# Designing an antibody Fv against a flavin reductase

The target was flavin reductase from Plantactinospora sp. KBS50: MLRRRNGTTVHRAYHVPLRPTWLCRICAAPWPCGSAKLALLAGHGRDQISLMMTLAHYLHEALYDLAEVCGPHAPAPQRLHARFLGWVTRPHRQPRGRAP

The starting Fv, numbered sequentially along each chain: VH: EVQLQQSGPELVQPGASVKISCKTSGYNFRFHYHHWVKQSHGKSLEWIGGIVPLLEKDSYKQSFKDKATLTVDKSSSTAYMELNSLTSEDSAVYYCATLEYIYWGQGTLVTVSA VL: DILLTQSPAILSVSPGERVSFSCRASQSVGNDLHWFQQRINGSPRLLIEYASLLQSGIPSRFSGSGSGTDFTLTINSVESEDIADYYCQQTRSTHTTFGSGTKLEIK

Predicted complex (target, then binder):
């Protein structure tokens, strides 16, 4: 997303993956980074199925990209599954029975 | 076979600078972050920063922004960290690590003489 | 920065005992919590990634559990080679941090 500042175009920084490395363009952490996870949760609301499908699609693309660029040192599929989906399999739950 | 070989120990005077190398082999150097971690004697590990060679994109812990400079030489697959204005508080073992912290260098002891 | 507090600072156990290491985060880190071993004069060694994923080559007596703010590393039956310092690490935030560490001693 581009934003103009003082008559010049300034690229607005988003925590999105840099392909084919799948590192965060902003913080350099393996994507999804913490900020990206927050953005994904906000963008999908309570729709855990939509979130899981989006992340499964990204995992699929990352598997191919990382196999190509890393060769024998590509992360194992189980490690990538934990990275992309493992934080959602224990989804955010609102506390029940708690007073505000 | 992934290898990270760091430069040898350094004994330096206060106020000087030192540049530590981390020579790598056995993987695609350009596509991975290379992290630098400080460990003072008897203390925990402290992340300094990291750099990805493809973009020459660096990131630093705030407390190290004016202390450390990370660079890479893509032609030799070597990562560097320069520490400036050394004080006794900079005496530590410094590690490089890559592939999401799976592989670590052997460490480089920096001793700042009194 | 996210503070990781490890307790206790020192664990002293006999060979064959089950031991657990605690790591508590100052805010939720989801599953972005990893465990390292560091033997005397050695480099850190990754044991557990993403709270519970055992790294290749690590003995099955090691396991990890937890999510959010409370995490545990467990050794089922401690062996003498397990004498080391153990650290947790979070990668949830932009700037990774390590815990204060727990020293494992064998009686």

All structures and binding effects described here were predicted by computer, and none was measured at the bench.

Variant 1. Light Y50F and L53G changed two CDR-L2 residues: Tyr50 lay against target Ala82 and Arg83, and Leu53 against target Gln78 and Arg79. The modelled interface deteriorated sharply. Phe50 kept both neighbours, but Gly53 held none, and light Arg92 lost its backbone hydrogen bond to target Gly34. Either the missing hydroxyl or the missing leucine side chain could have been responsible.

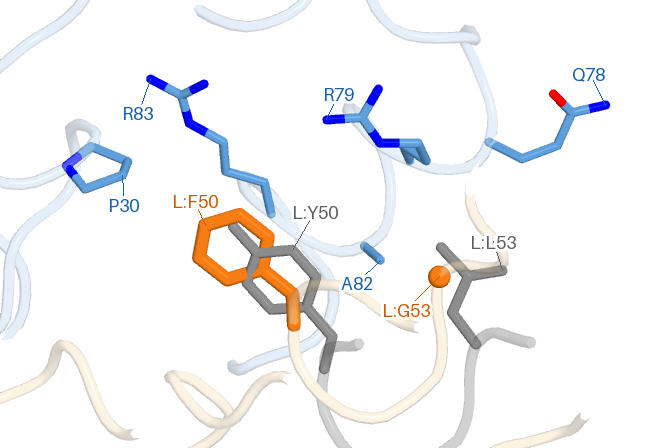
Light Y50F and L53G near target Gln78, Arg79, Ala82 and Arg83, with old side chains gray, new ones orange and target residues blue. Dashes in these pictures mark polar contacts in a single prediction; the text follows the consensus of the predictions, so the two can differ.

Variant 2. Heavy Y33T replaced a CDR-H1 tyrosine that rested on target Leu23 and Ala28. The variant came out far ahead in the prediction and became the parent sequence. Thr33 only grazed those residues, and heavy Glu100 lost its salt bridge to target Arg79, so the contacts did not explain the gain. Perhaps the large ring had crowded this target loop.

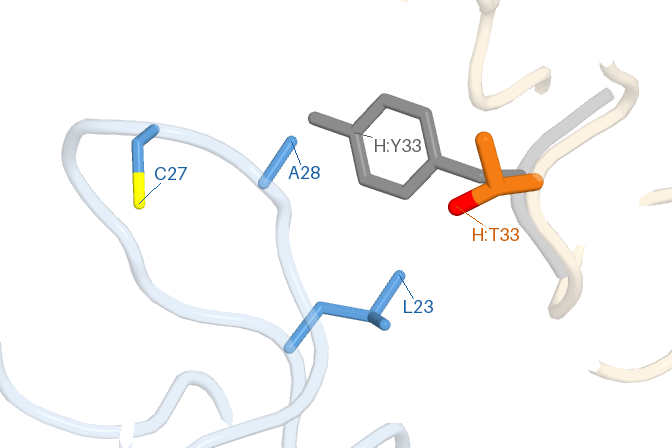
Heavy Y33T beside target Leu23, Cys27 and Ala28.

Variant 3. Light L53S put a small polar residue in place of the leucine covering target Gln78 and Arg79. It underperformed in silico and was dropped. Ser53 merely brushed these two and target Ala82, probably being too short to cover the nonpolar stems of the long side chains.

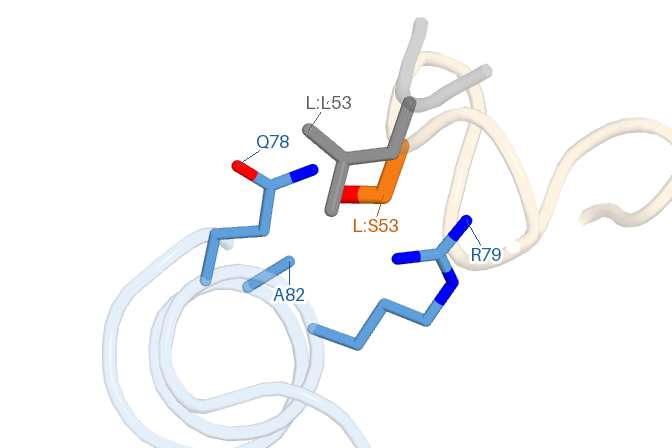
Light L53S with target Gln78, Arg79 and Ala82.

Variant 4. Heavy Y27L in CDR-H1 was paired with light Q55Y in CDR-L2. The old residues had only marginal contact with target His73 and Arg79, respectively. The score was about level, and the parent sequence stayed. Leu27 settled against His73, while Tyr55 found no lasting partner. Heavy Tyr103 also gained a hydrogen bond to His73, and heavy Lys57 met target Cys27, with no net benefit.

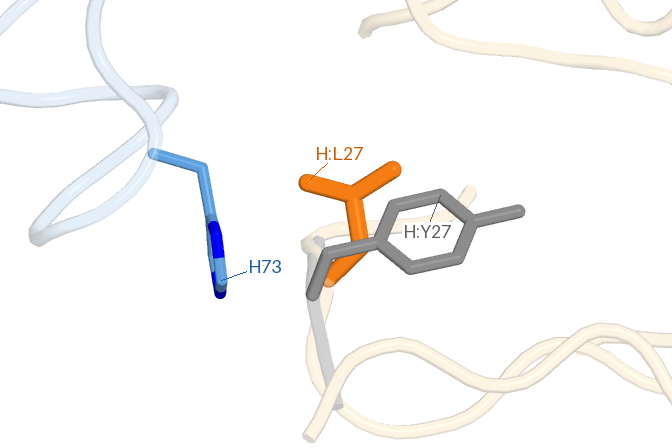
Heavy Y27L next to target His73.

Variant 5. Heavy Y27Q and light Y50D removed two tyrosines, the first skimming target His73 and the second seated on target Ala82 and Arg83. This variant was far inferior by the score. It could not be placed reliably on the target, so no contacts could be read. Losing the ring at light 50 was a plausible cause, although the two changes were not separated.

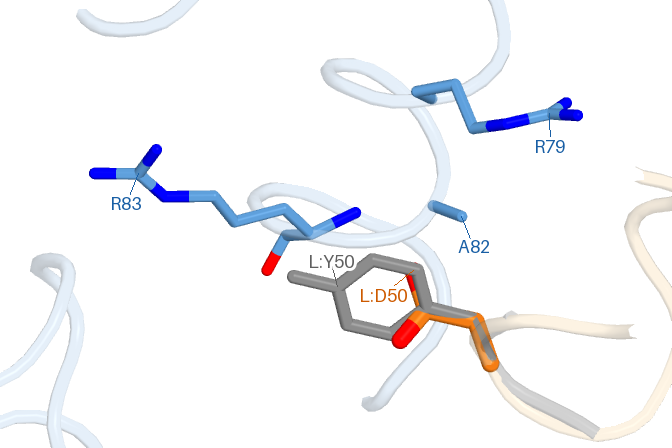
Light Y50D, laid onto the earlier design's pose, near target Arg79, Ala82 and Arg83.

Variant 6. Light L53G, this time alone, removed the side chain lying over target Gln78 and Arg79. The change was expected to reduce affinity and was not kept. Gly53 made no stable contact, again suggesting a need for nonpolar bulk. The larger loss in variant 1 hinted that the hydroxyl of light Tyr50 mattered too, though the parent sequences differed.

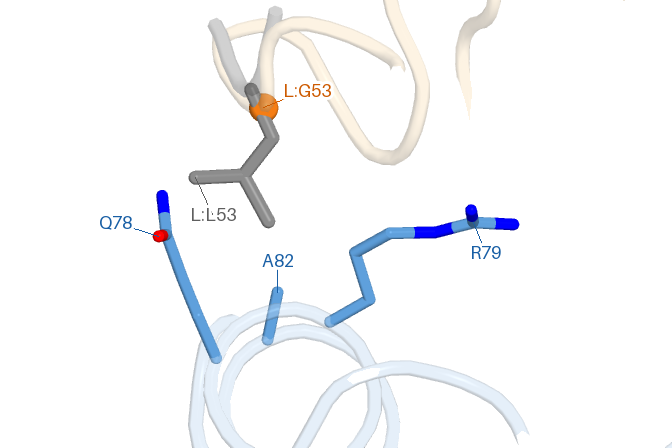
Light L53G facing target Gln78, Arg79 and Ala82.

Variant 7. Heavy L55E introduced an acid at a CDR-H2 position touching target Leu18. The prediction hardly moved, and leucine was retained. Glu55 still leaned on Leu18, presumably using its methylene groups while its charge stayed exposed to water.

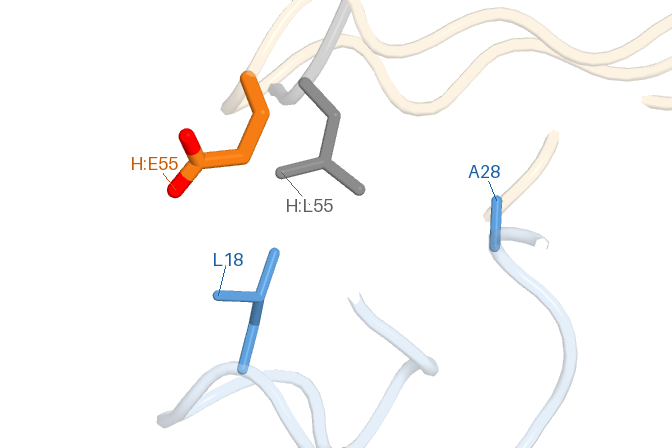
Heavy L55E with target Leu18 and Ala28.

Variant 8. Heavy L99Y enlarged a CDR-H3 residue that sat against target His73. The variant performed on a par with the parent sequence in silico and was set aside. Tyr99 kept that contact and added a backbone hydrogen bond with target Arg79, while heavy Lys57 reached target Cys27. There seemed to be room for a ring, but no reward.

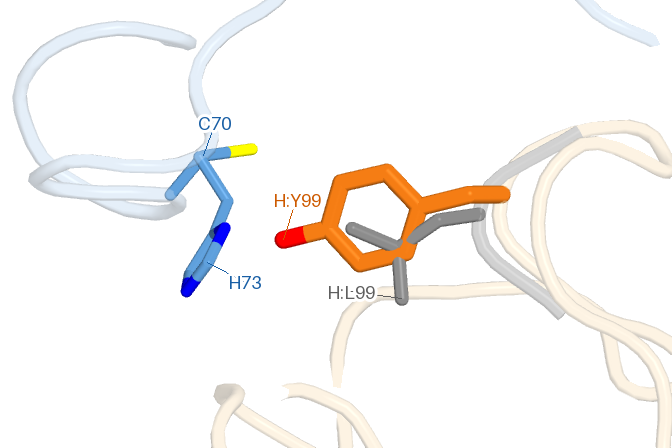
Heavy L99Y beside target Cys70 and His73.

Variant 9. Heavy F31R replaced the CDR-H1 phenylalanine in contact with target Thr21 and Val69. It fell far behind in the prediction. Arg31 touched the same pair, and heavy Glu100 even regained its salt bridge to target Arg79. The likely cost was putting a charged group on a largely nonpolar patch, where nothing would repay the loss of its surrounding water.

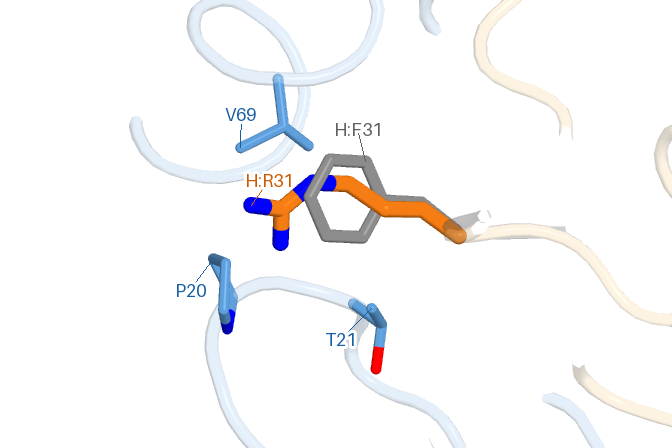
Heavy F31R near target Pro20, Thr21 and Val69.

Variant 10. Light L53V shortened the leucine over target Gln78 and Arg79. The modelled interface was essentially unchanged, so the parent sequence stood. Val53 contacted only Arg79, and the salt bridge from heavy Glu100 to that arginine returned. A branched hydrophobic group apparently supplied the coverage that serine and glycine could not.

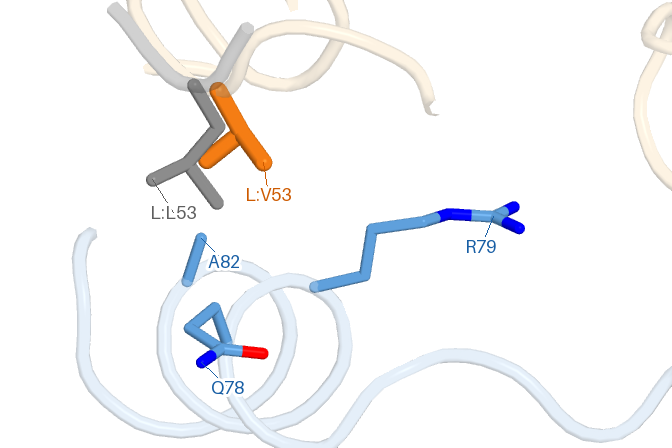
Light L53V with target Gln78, Arg79 and Ala82.

Variant 11. Heavy N28S changed a CDR-H1 asparagine that, in this parent sequence, scarcely reached target Val69. No real shift in affinity was predicted, and asparagine stayed. Ser28 hydrogen-bonded to the Val69 backbone, as Asn28 had in the starting design, so either small polar residue seemed adequate.

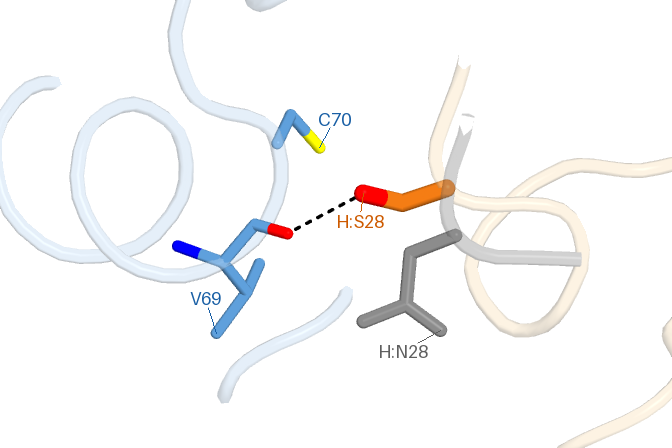
Heavy N28S beside target Val69 and Cys70.

Variant 12. Heavy L99F and E100R altered adjacent CDR-H3 residues, which touched target His73 and Pro30, respectively. The pair was inferior by the score and was discarded. Phe99 contacted target Cys70 as well as His73, while Arg100 left Pro30 for target Pro75. Since a ring at 99 had been tolerated, suspicion fell on the charge reversal near target Arg79, although it was not tested alone.

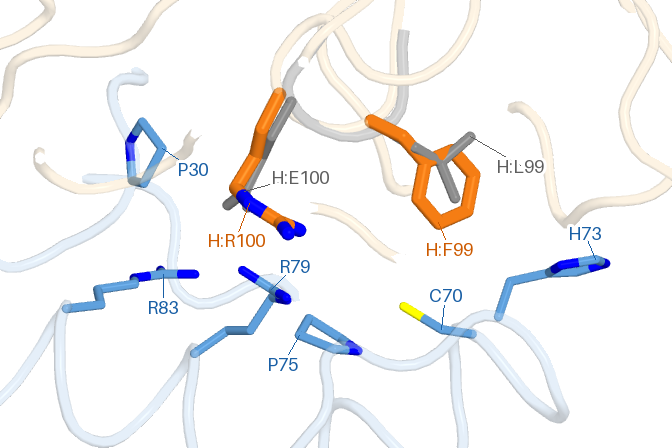
Heavy L99F and E100R among target Pro30, Cys70, His73, Pro75, Arg79 and Arg83.

Variant 13. Light Y50K exchanged the ring on target Ala82 and Arg83 for a flexible, positively charged chain. The variant underperformed badly in silico. Lys50 preserved both contacts but brought its charge close to target Lys37. Repulsion probably compounded the loss of a flat packing surface.

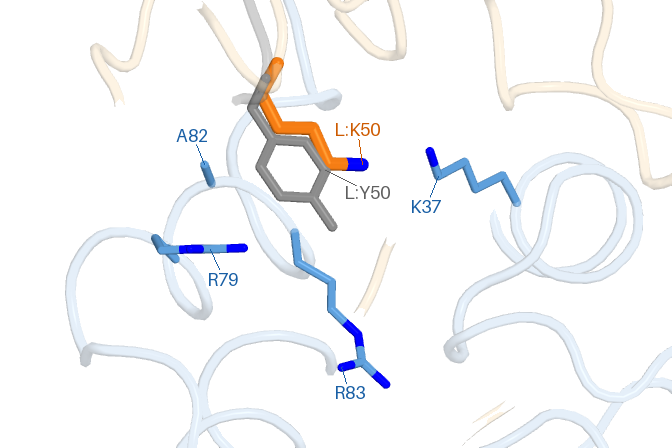
Light Y50K with target Lys37, Arg79, Ala82 and Arg83.

Variant 14. Light S56Y placed a large ring at a CDR-L2 position that only just reached target Arg79. It came out roughly even in the prediction and was not adopted. Tyr56 formed no persistent contact, though heavy Ile102 now lay against Arg79. The ring probably sat outside the interface.

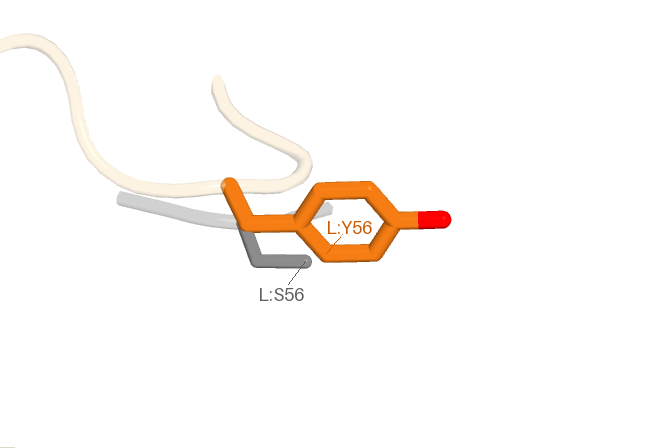
Light S56Y, with no target residue near enough to be drawn.

Variant 15. Light S56E put an acid in place of the same serine on the fringe of target Arg79. The modelled interface neither improved nor deteriorated appreciably, and serine remained. Glu56 did not engage the target, seemingly lying too far from the arginine to pair with it.

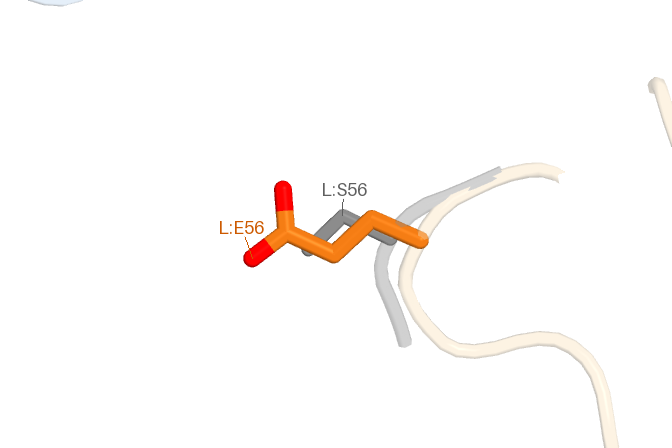
Light S56E, with no target residue within drawing range.

Variant 16. Heavy F31V shrank the residue on target Thr21 and Val69, while heavy V52L lengthened the CDR-H2 residue on target Leu23. Together they were expected to enhance affinity, and this variant became the parent sequence. Val31 touched only Thr21, and Leu52 stayed on Leu23. Redistributing hydrophobic bulk may have improved the fit to this loop, but neither change could be credited individually.

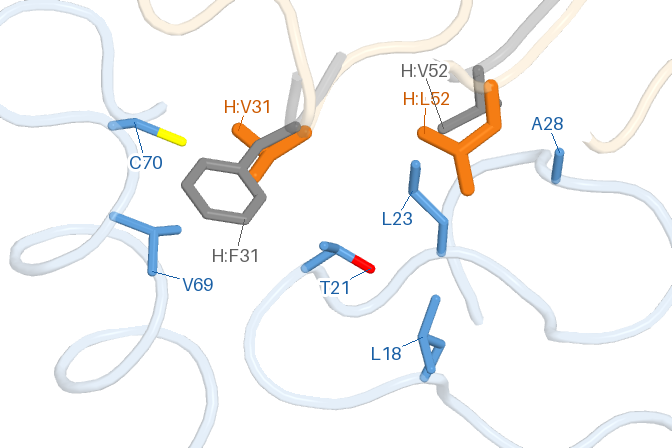
Heavy F31V and V52L with target Leu18, Thr21, Leu23, Ala28, Val69 and Cys70.

Variant 17. Light Y50G stripped away the side chain resting on target Ala82 and Arg83. A large drop in affinity was predicted. Gly50 had no steady partner, and light Asn31 in CDR-L1 lost its hydrogen bond to the Ala82 backbone. The ring may therefore have helped hold the neighbouring loop against the target helix.

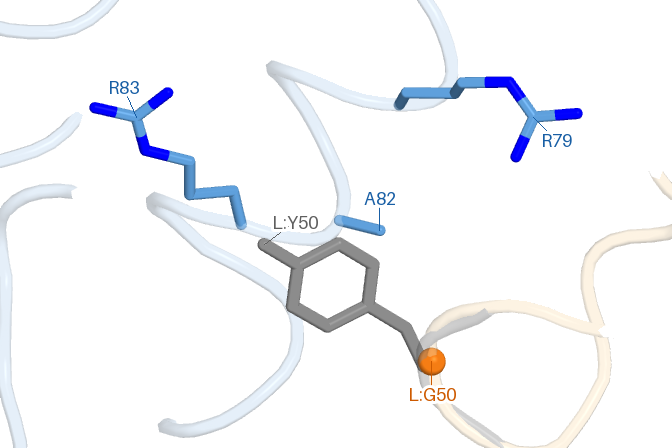
Light Y50G opposite target Arg79, Ala82 and Arg83.

Variant 18. Light Y50Q substituted a neutral amide for the same tyrosine on target Ala82 and Arg83. The modelled interface deteriorated, though less than with glycine or lysine, and tyrosine was retained. Gln50 reached Ala82 alone. It probably restored some packing without introducing a charge, but lacked the breadth of the ring.

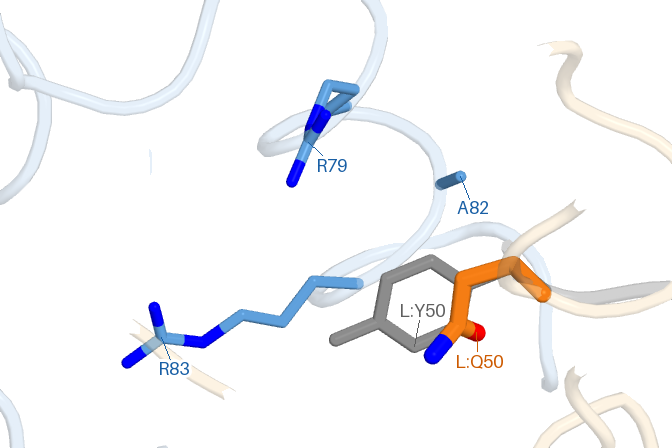
Light Y50Q near target Arg79, Ala82 and Arg83.

The best design was variant 16, carrying heavy F31V, Y33T and V52L. It came out far ahead of the start in the prediction, and its interface was modelled with confidence.

Its sequence was: VH: EVQLQQSGPELVQPGASVKISCKTSGYNFRVHTHHWVKQSHGKSLEWIGGILPLLEKDSYKQSFKDKATLTVDKSSSTAYMELNSLTSEDSAVYYCATLEYIYWGQGTLVTVSA VL: DILLTQSPAILSVSPGERVSFSCRASQSVGNDLHWFQQRINGSPRLLIEYASLLQSGIPSRFSGSGSGTDFTLTINSVESEDIADYYCQQTRSTHTTFGSGTKLEIK

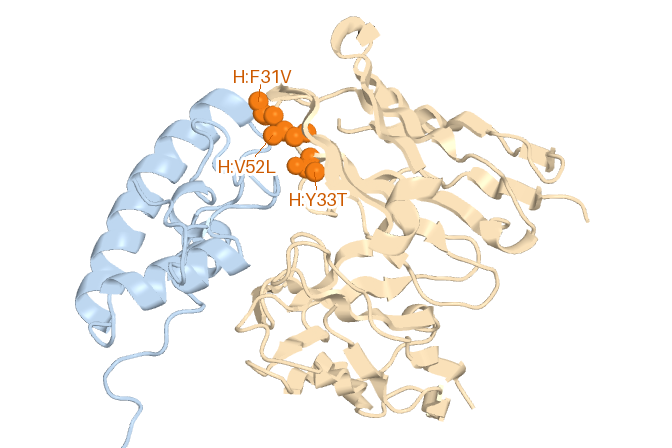
The whole final complex, with the target pale blue, the binder pale orange and side chains that differ from the start as orange spheres.

Against the target's loop from Leu18 to Ala28, the predictions favored modest, uncharged side chains at heavy 31, 33 and 52. The largest gain came from threonine at heavy 33, which in the final model hydrogen-bonded to the backbone of target Ala28. Valine at heavy 31 and leucine at heavy 52, favored as a pair, covered target Thr21 and Leu23.

On the target helix bearing Arg79, Ala82 and Arg83, the predictions favored tyrosine at light 50 and a branched hydrophobic residue, leucine or valine, at light 53. Light Asp32 and Glu49 formed salt bridges with target Lys37 and Arg79, and heavy Val2, Gly26, Tyr27 and Leu99 gathered around target His73. Of these six, only heavy 27 and 99 were varied.

The predictions argued against arginine at heavy 31, glycine or serine at light 53, every tested replacement of light Tyr50 and, less certainly, a positive charge at heavy 100. Heavy 28, heavy 55 and light 56 tolerated the changes tried, and extra hydrogen bonds or salt bridges were not enough by themselves to improve the modelled interface.